# Side-chain swaps in a nanobody against a DUF1127 protein

The target is a DUF1127 domain-containing protein from Rhodobacterales.

Target sequence: MAVTRSNSGLDVVLDAGRTIFHQKRDQIRQALAKRKVYRATFSELAALTDRDLRDLGIPRSNIKRLAMEAVYDC

Starting nanobody, numbered sequentially: EVQLVESGGGVVQPGGSLRLSCAASGFGLKPLVSYWYRQAAGIERELIASINGDKSFNYVDSVKGRFTISRDNSENTMYLQMNSLRAEDTGLYYCASLGLNLLRTAKLRLYWGQGTLVTVSS

Folding the sequences together gives this model.
């Protein structure tokens, strides 16, 4: 049963609930944004020629790891 | 906008040591690879050291065992520790970083510092 508003104590409880919801949604949005940046980074590295990668000192086998480390701190 | 600022250059005697710093300013993605280059007068700029992520290091043979590249991601700063310096190490030292320009087109860009002068003379 929905509780009707009758005092400031109920408003505090509802504010806490909104805060938790916004925190979870922000976490999801942040994760999706990081995934988008990872995909862009990987795509840019994968598009480089073998000569480009050699000139930049990047083994092609390391492209995924480099993109992961740049975005996810791992 | 990302800017790279080198510091730590100076005059040192042969056999001496210097530590160069490269501070990144701006609020972007961590660099994919960071580099040190050097340029002696009348010579093409030479790649001397690179760091891929935090654990993969490469050096040109002439500096192996003498120079060490490192990075402090919490301060967005890269270092080059130069030991056993020789006269032929004299030159202008540049840092560079490869990263995405997230504010514009999400394209890979190589960002450059302005350089710091290292002079090794007796």
């Amino acid at each position: 049963m929905a509780v009707t508003r009758s005092n400031s104590g109920l408003d505090v409880v509802l504010d806490a609930g909104r805060t938790i919801f916004h925190q979870k949604r922000d976490q999801i949005r942040q994760a999706l944004a990081k995934r988008k940046v990872y995909r862009a980074t990987f795509s840019e590295l994968a598009a480089l020629t073998d000569r480009d990668l050699r000139d930049l000192g990047i083994p092609r086998s390391n492209i995924k790891r480099l993109a992961m480390e740049a975005v996810y701190d791992c | 906008e990302v800017q790279l600022v080198e510091s730590g250059g100076g005059v040192v005697q042969p056999g001496g040591s210097l530590r160069l710093s490269c501070a990144a300013s701006g609020f972007g993605l961590k660099p994919l690879v960071s580099y040190w280059y050097r340029q002696a007068a009348g010579i093409e700029r030479e790649l001397i050291a690179s760091i891929n992520g935090d654990k993969s290091f490469n050096y040109v043979d002439s500096v192996k065992g003498r120079f060490t590249i490192s990075r402090d991601n919490s301060e967005n700063t890269m270092y080059l520790q130069m030991n056993s310096l020789r006269a032929e190490d004299t030159g202008l030292y540049y840092c560079a970083s490869l990263g995405l320009n997230l504010l514009r087109t999400a394209k890979l860009r190589l960002y450059w510092g302005q350089g710091t002068l290292v002079t090794v003379s007796s």

All structures and binding changes here are computed predictions, not observations.

## L32V/K107H

L32V/K107H is worth a look, because it is predicted to impair binding. In the starting binder, L32 in CDR1 rests against target T41 and L45, while K107 in CDR3 grazes target E44. The variant cannot be placed reliably, so neither swap can be singled out.

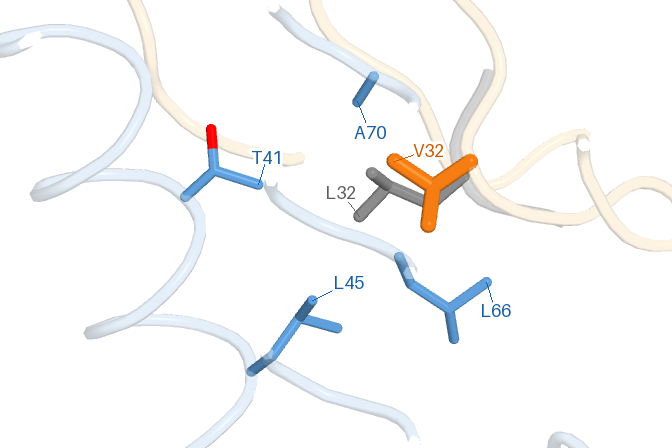
L32V near target T41, L45, L66 and A70, with the old side chain gray, the new one orange and target residues blue. Here and below, any dashes link polar atoms that lie close in one sampled model; the text goes by what most predictions agree on, which may be fewer bonds.

## N52S/D54G

For N52S/D54G, the predicted outcome is a gain of affinity. In CDR2, N52's hydrogen bond to the target G57 backbone goes, but binder V33 gains target L66, and binder L100 gains target A40 and E44. Removing D54's negative charge near target E69 may help, although the swaps are not separated. This becomes the working design.

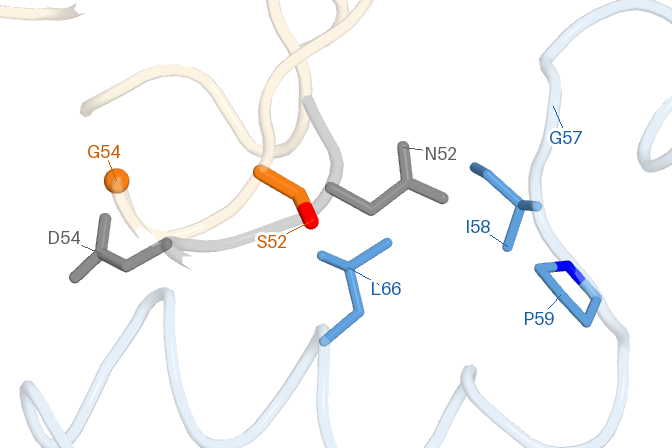
N52S/D54G near target G57, I58, P59 and L66.

## Y35F/L98D

Per the model, Y35F/L98D probably lowers affinity sharply. Binder Y35 and L98 both press on target L56, and Y35 hydrogen-bonds to its backbone. No dependable pose emerges, but phenylalanine lacks the bonding hydroxyl and aspartate would put charge against a greasy side chain, so either could hurt.

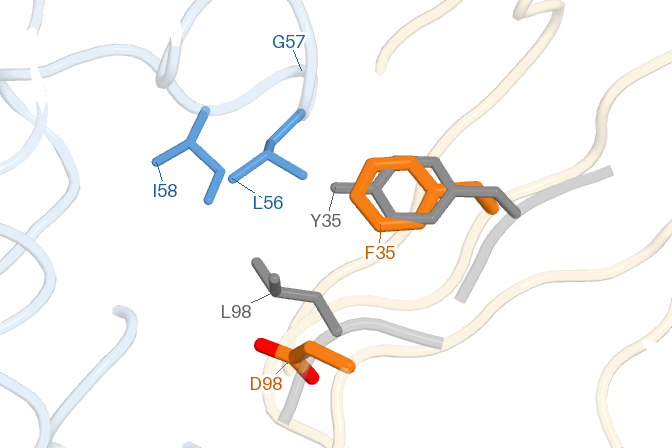
Y35F/L98D near target L56, G57 and I58.

## L102M/L108W

The L102M/L108W variant is modelled to bind far more weakly than the working design. In CDR3, L102 normally meets target V37, while L108 nestles among target E44, L45 and L48. Tryptophan may be too bulky there, though the variant has no reliable pose to confirm it.

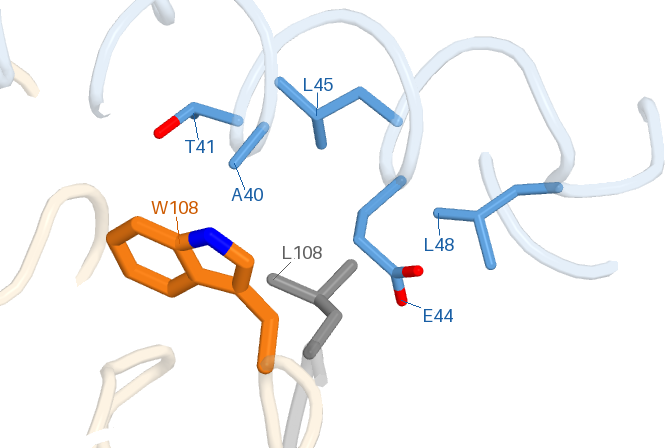
L108W laid onto the earlier pose, near target E44, L45 and L48.

## G53A

G53A leaves predicted binding about where it was. The added methyl in CDR2 settles against target E69, which glycine only brushes. Meanwhile, binder L100 loses target A40 and binder L108 loses target L48, perhaps cancelling the benefit. The working design stays as it is.

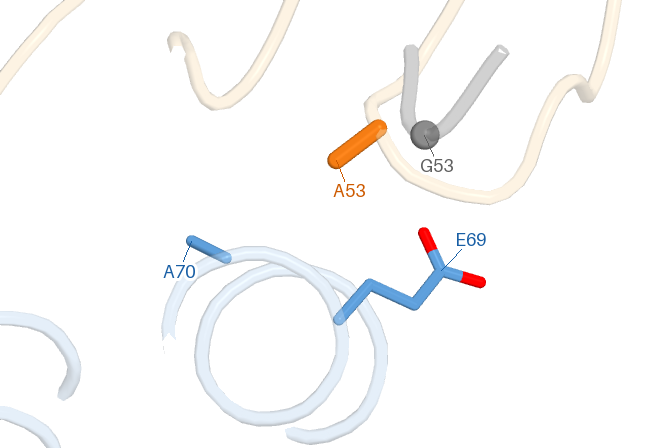
G53A beside target E69 and A70.

## R104P

The prediction for R104P is a gain of affinity. Neither residue at this CDR3 position holds a target contact, so proline may act by restricting the loop's shape. Elsewhere, binder S56 gains a hydrogen bond to target R65, and binder L102 leaves target V37. R104P joins the working design.

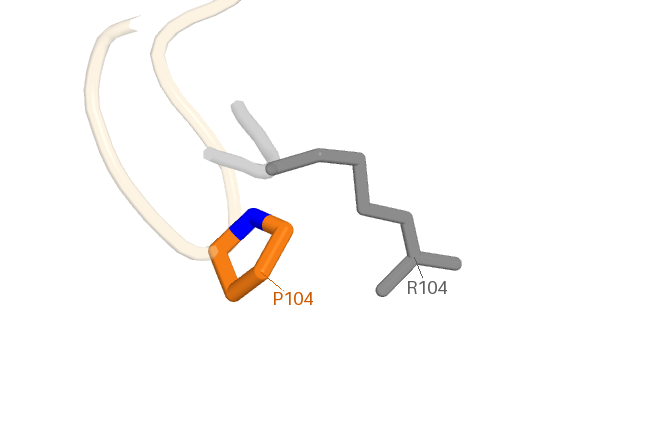
R104P, with no target residue close enough to draw.

## L29Y/L108K

According to the model, L29Y/L108K probably cuts affinity steeply. Binder Y29 reaches target K34, V37 and V71, but K108 gives up leucine's packing and its backbone hydrogen bond to target E44, and the binder shifts position. The new CDR1 contacts apparently cannot make up for losing a hydrophobic anchor.

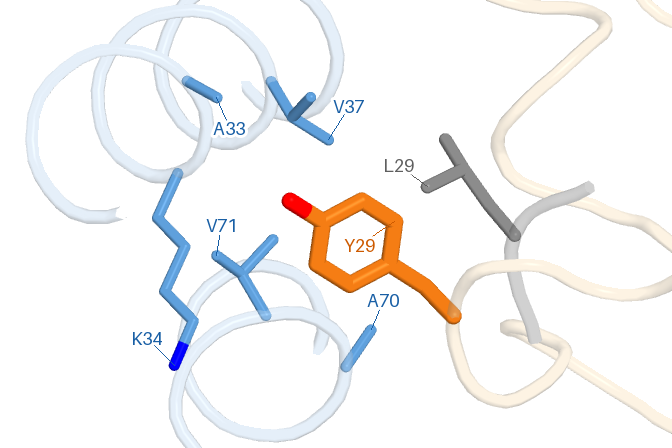
L29Y near target K34, V37 and V71.

## N58D/A106P

With N58D/A106P, computed binding is on par with the working design. Binder position 58 has no lasting contact either way. In CDR3, P106 rests on target A40, which alanine only skims, but the pair brings no clear benefit and is not kept.

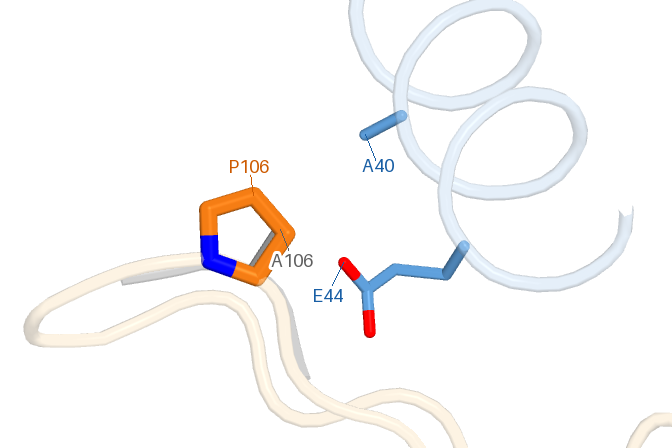
A106P beside target A40 and E44.

## L98T/L100H

L98T/L100H deserves a look, because it badly impairs predicted binding. These CDR3 leucines cover separate patches: L98 lies on target L56, and L100 on target A40, T41 and E44. More polar replacements plausibly weaken that packing, and no convincing bound arrangement is found.

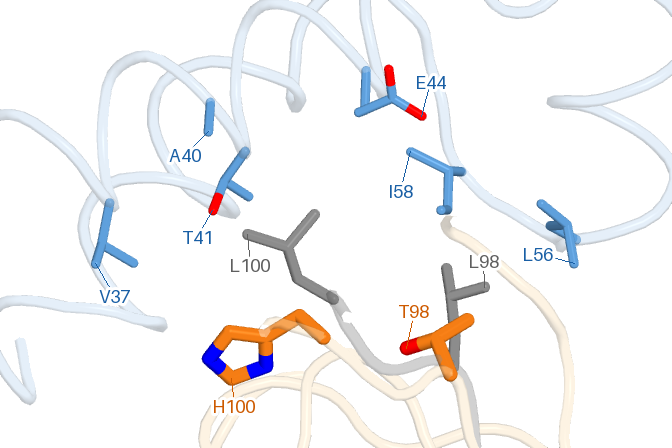
L98T/L100H laid onto the earlier pose, near target A40, T41, E44 and L56.

## K30H

For K30H, the predicted outcome is a large loss of affinity. Binder K30 forms a salt bridge with target D73 in the starting design, but has no stable partner in the working design, and neither does histidine. The contacts do not explain this drop.

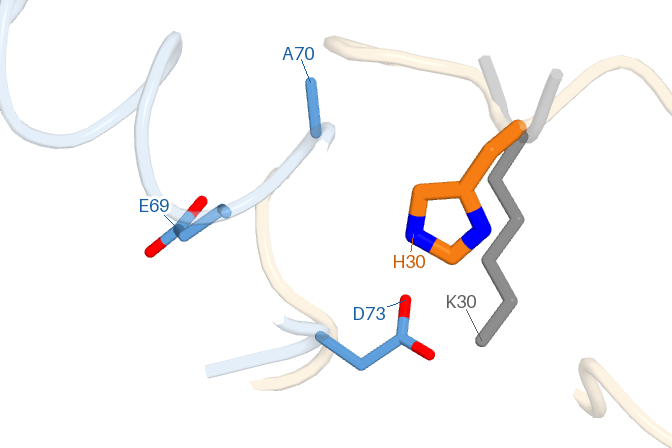
K30H near target E69, A70 and D73.

## Y35H/L98D

Per the model, Y35H/L98D probably lowers affinity a great deal. Both binder residues that grip target L56 change again, and the pose is uncertain. Histidine can hydrogen-bond but has less reach than tyrosine. Since Y35F/L98D also carries the aspartate, L98D alone could account for both losses.

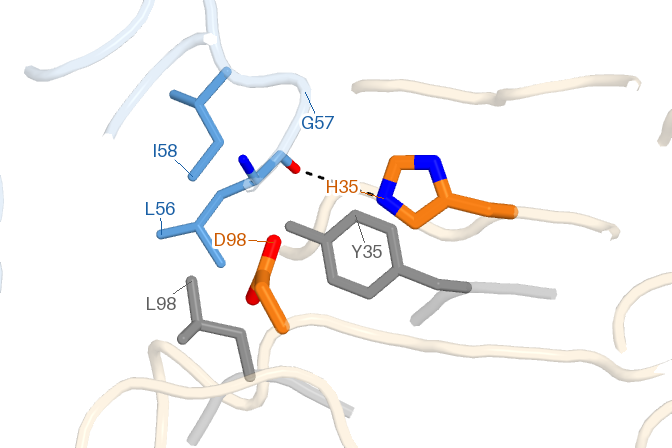
Y35H/L98D near target L56, G57 and I58.

## S56E/L108K

The S56E/L108K variant is expected to bind far more weakly than the working design. Binder S56 hydrogen-bonds to target R65, so glutamate looks like a natural partner, as does lysine for target E44. Yet no trustworthy pose results. Charge matching may be a poor substitute for leucine's fit against target L45 and L48.

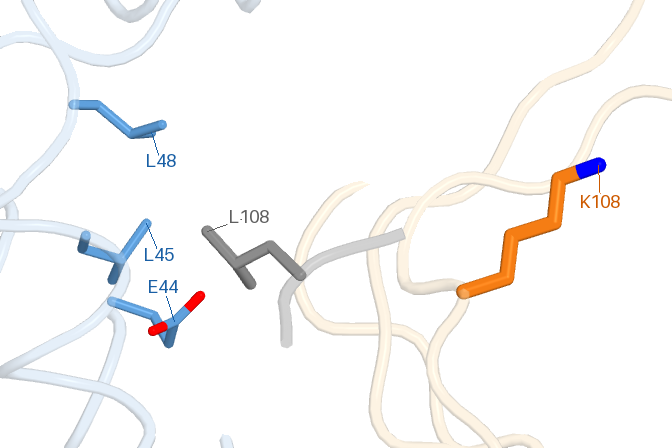
L108K laid onto the earlier pose, near target E44, L45 and L48.

## K30H/L32V

K30H/L32V hardly moves predicted binding and is not kept. Binder H30 now leans on target V37, and V32 adds target L66 to leucine's contacts with T41 and A70, while binder L108 loses target L48. Valine seems to offset the penalty of K30H alone, perhaps by letting CDR1 sit differently.

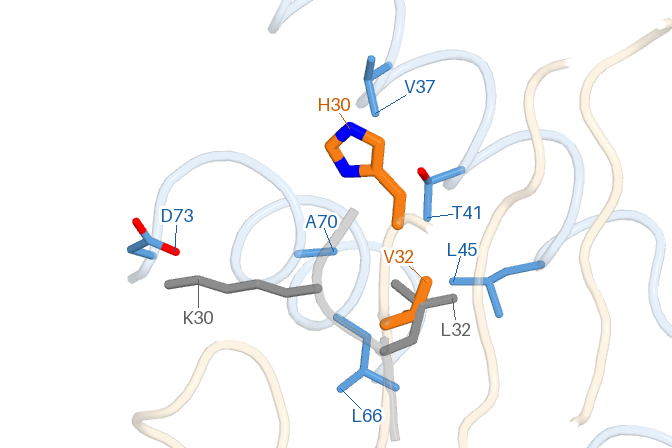
K30H/L32V near target V37, T41, L66 and A70.

## S34D

The prediction for S34D is essentially no change in affinity. Neither side chain at this CDR1 position engages the target, which may be why a charge is tolerated between the contacting binder residues V33 and Y35. Serine stays.

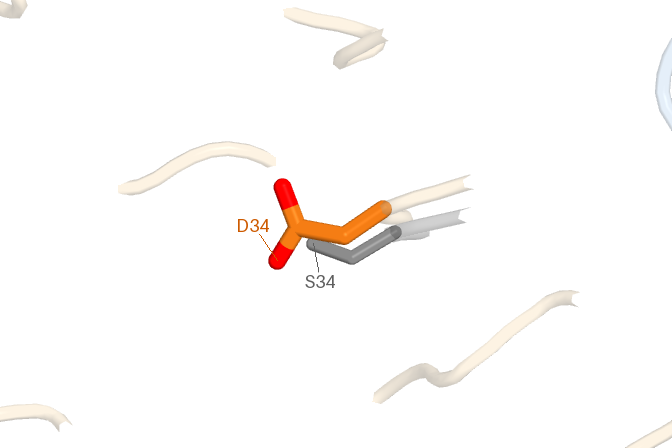
S34D, with no target residue close enough to draw.

## S56W/L108Y

By the model's estimate, S56W/L108Y probably reduces affinity severely. Binder W56 trades the hydrogen bond to target R65 for packing against target P59, N62 and L66. Binder Y108 hydrogen-bonds to target T41 but abandons L45 and L48, and binder L100 loses target E44. The new contacts seem to be worth less than those they replace.

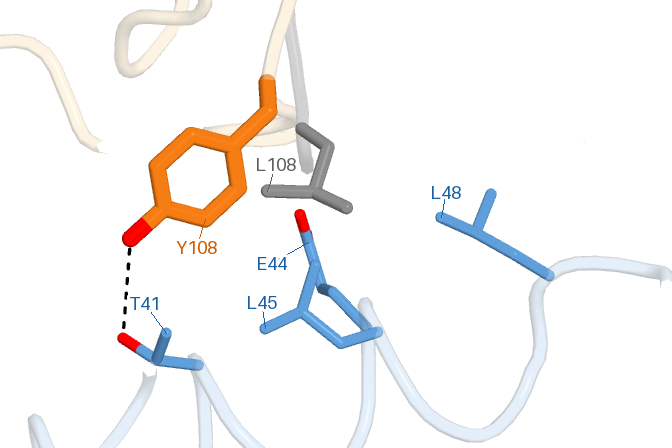
L108Y near target T41, E44, L45 and L48.

## G53Q/L98V

With G53Q/L98V, modelled binding is far weaker than that of the working design. Glutamine could crowd CDR2 against target E69, while valine may be too short to reach target L56 as binder L98 does. Without a reliable pose, both explanations are tentative.

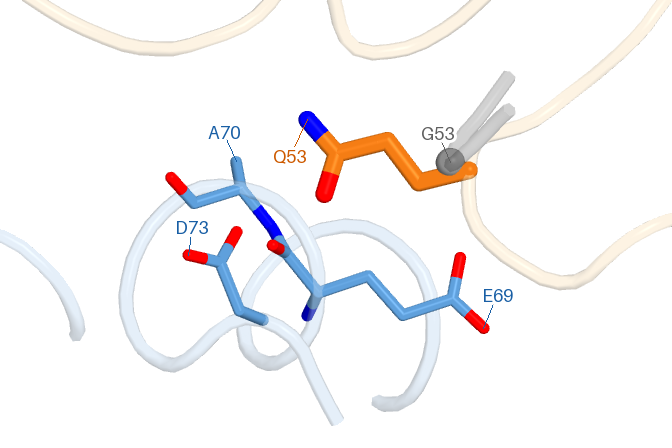
G53Q near target E69, A70 and D73.

## L32I/L103H

L32I/L103H is worth a look, because it improves predicted binding. Binder I32 keeps target T41 but drops A70, position 103 in CDR3 still has no steady partner, and binder L108 loses its backbone hydrogen bond to target E44. These contacts do not account for the gain. Both swaps enter the working design.

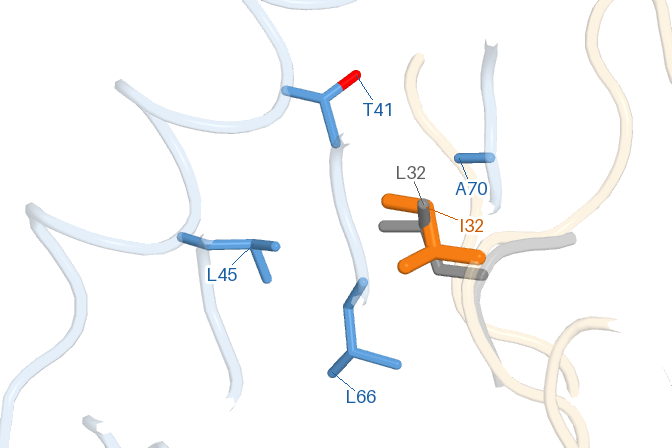
L32I near target T41, L45, L66 and A70.

## G53A/A106P

For G53A/A106P, the predicted outcome is a gain of affinity, and both swaps are kept. Glancing contacts become real packing, with binder A53 against target E69 and binder P106 against target A40. Each swap appeared earlier in a neutral variant, so the benefit may depend on combining them or on the L32I/L103H background.

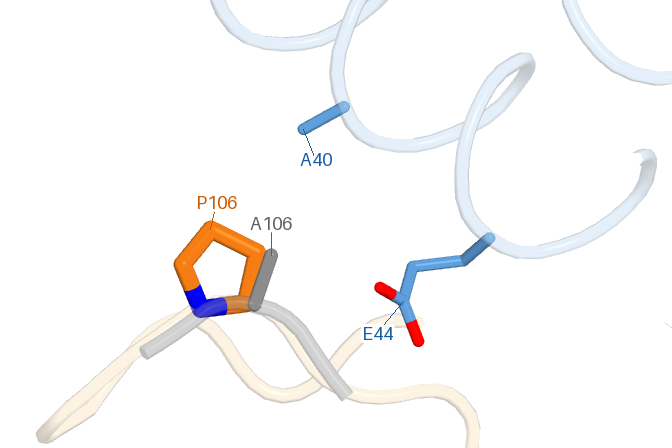
A106P beside target A40 and E44.

## What this target wants from a binder

The best design overall carries L32I/N52S/G53A/D54G/L103H/R104P/A106P. It is predicted to bind far better than the start, with a confidently modelled interface.

Final sequence: EVQLVESGGGVVQPGGSLRLSCAASGFGLKPIVSYWYRQAAGIERELIASISAGKSFNYVDSVKGRFTISRDNSENTMYLQMNSLRAEDTGLYYCASLGLNLHPTPKLRLYWGQGTLVTVSS

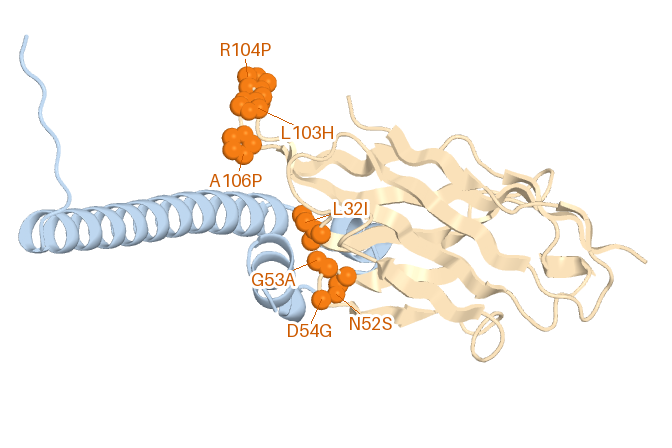
The final complex, with the target pale blue, the binder pale orange and side chains that differ from the start as orange spheres.

The predictions favor medium-sized aliphatic side chains at the core. In CDR3, that means L98 on target L56, L100 on target A40, T41 and E44, and L108 on target E44, L45 and L48. In CDR1, I32 and V33 together cover target T41, I58, L66 and A70, while Y35 both packs against and hydrogen-bonds to target L56. Binder K30 is worth keeping too, and ends up hydrogen-bonded to the target E69 backbone.

Around that core, they favor small CDR2 residues: S52, A53 and G54 gather around target E69, and S56 hydrogen-bonds to target R65. Prolines suit binder positions 104 and 106, possibly by steadying CDR3.

They argue against charged or aromatic residues at binder position 108, shorter or polar ones at 98, and disturbing Y35 or L100. Those warnings all come from paired swaps, so individual blame is uncertain, but every variant that replaces L98 or L108 is predicted to bind far worse.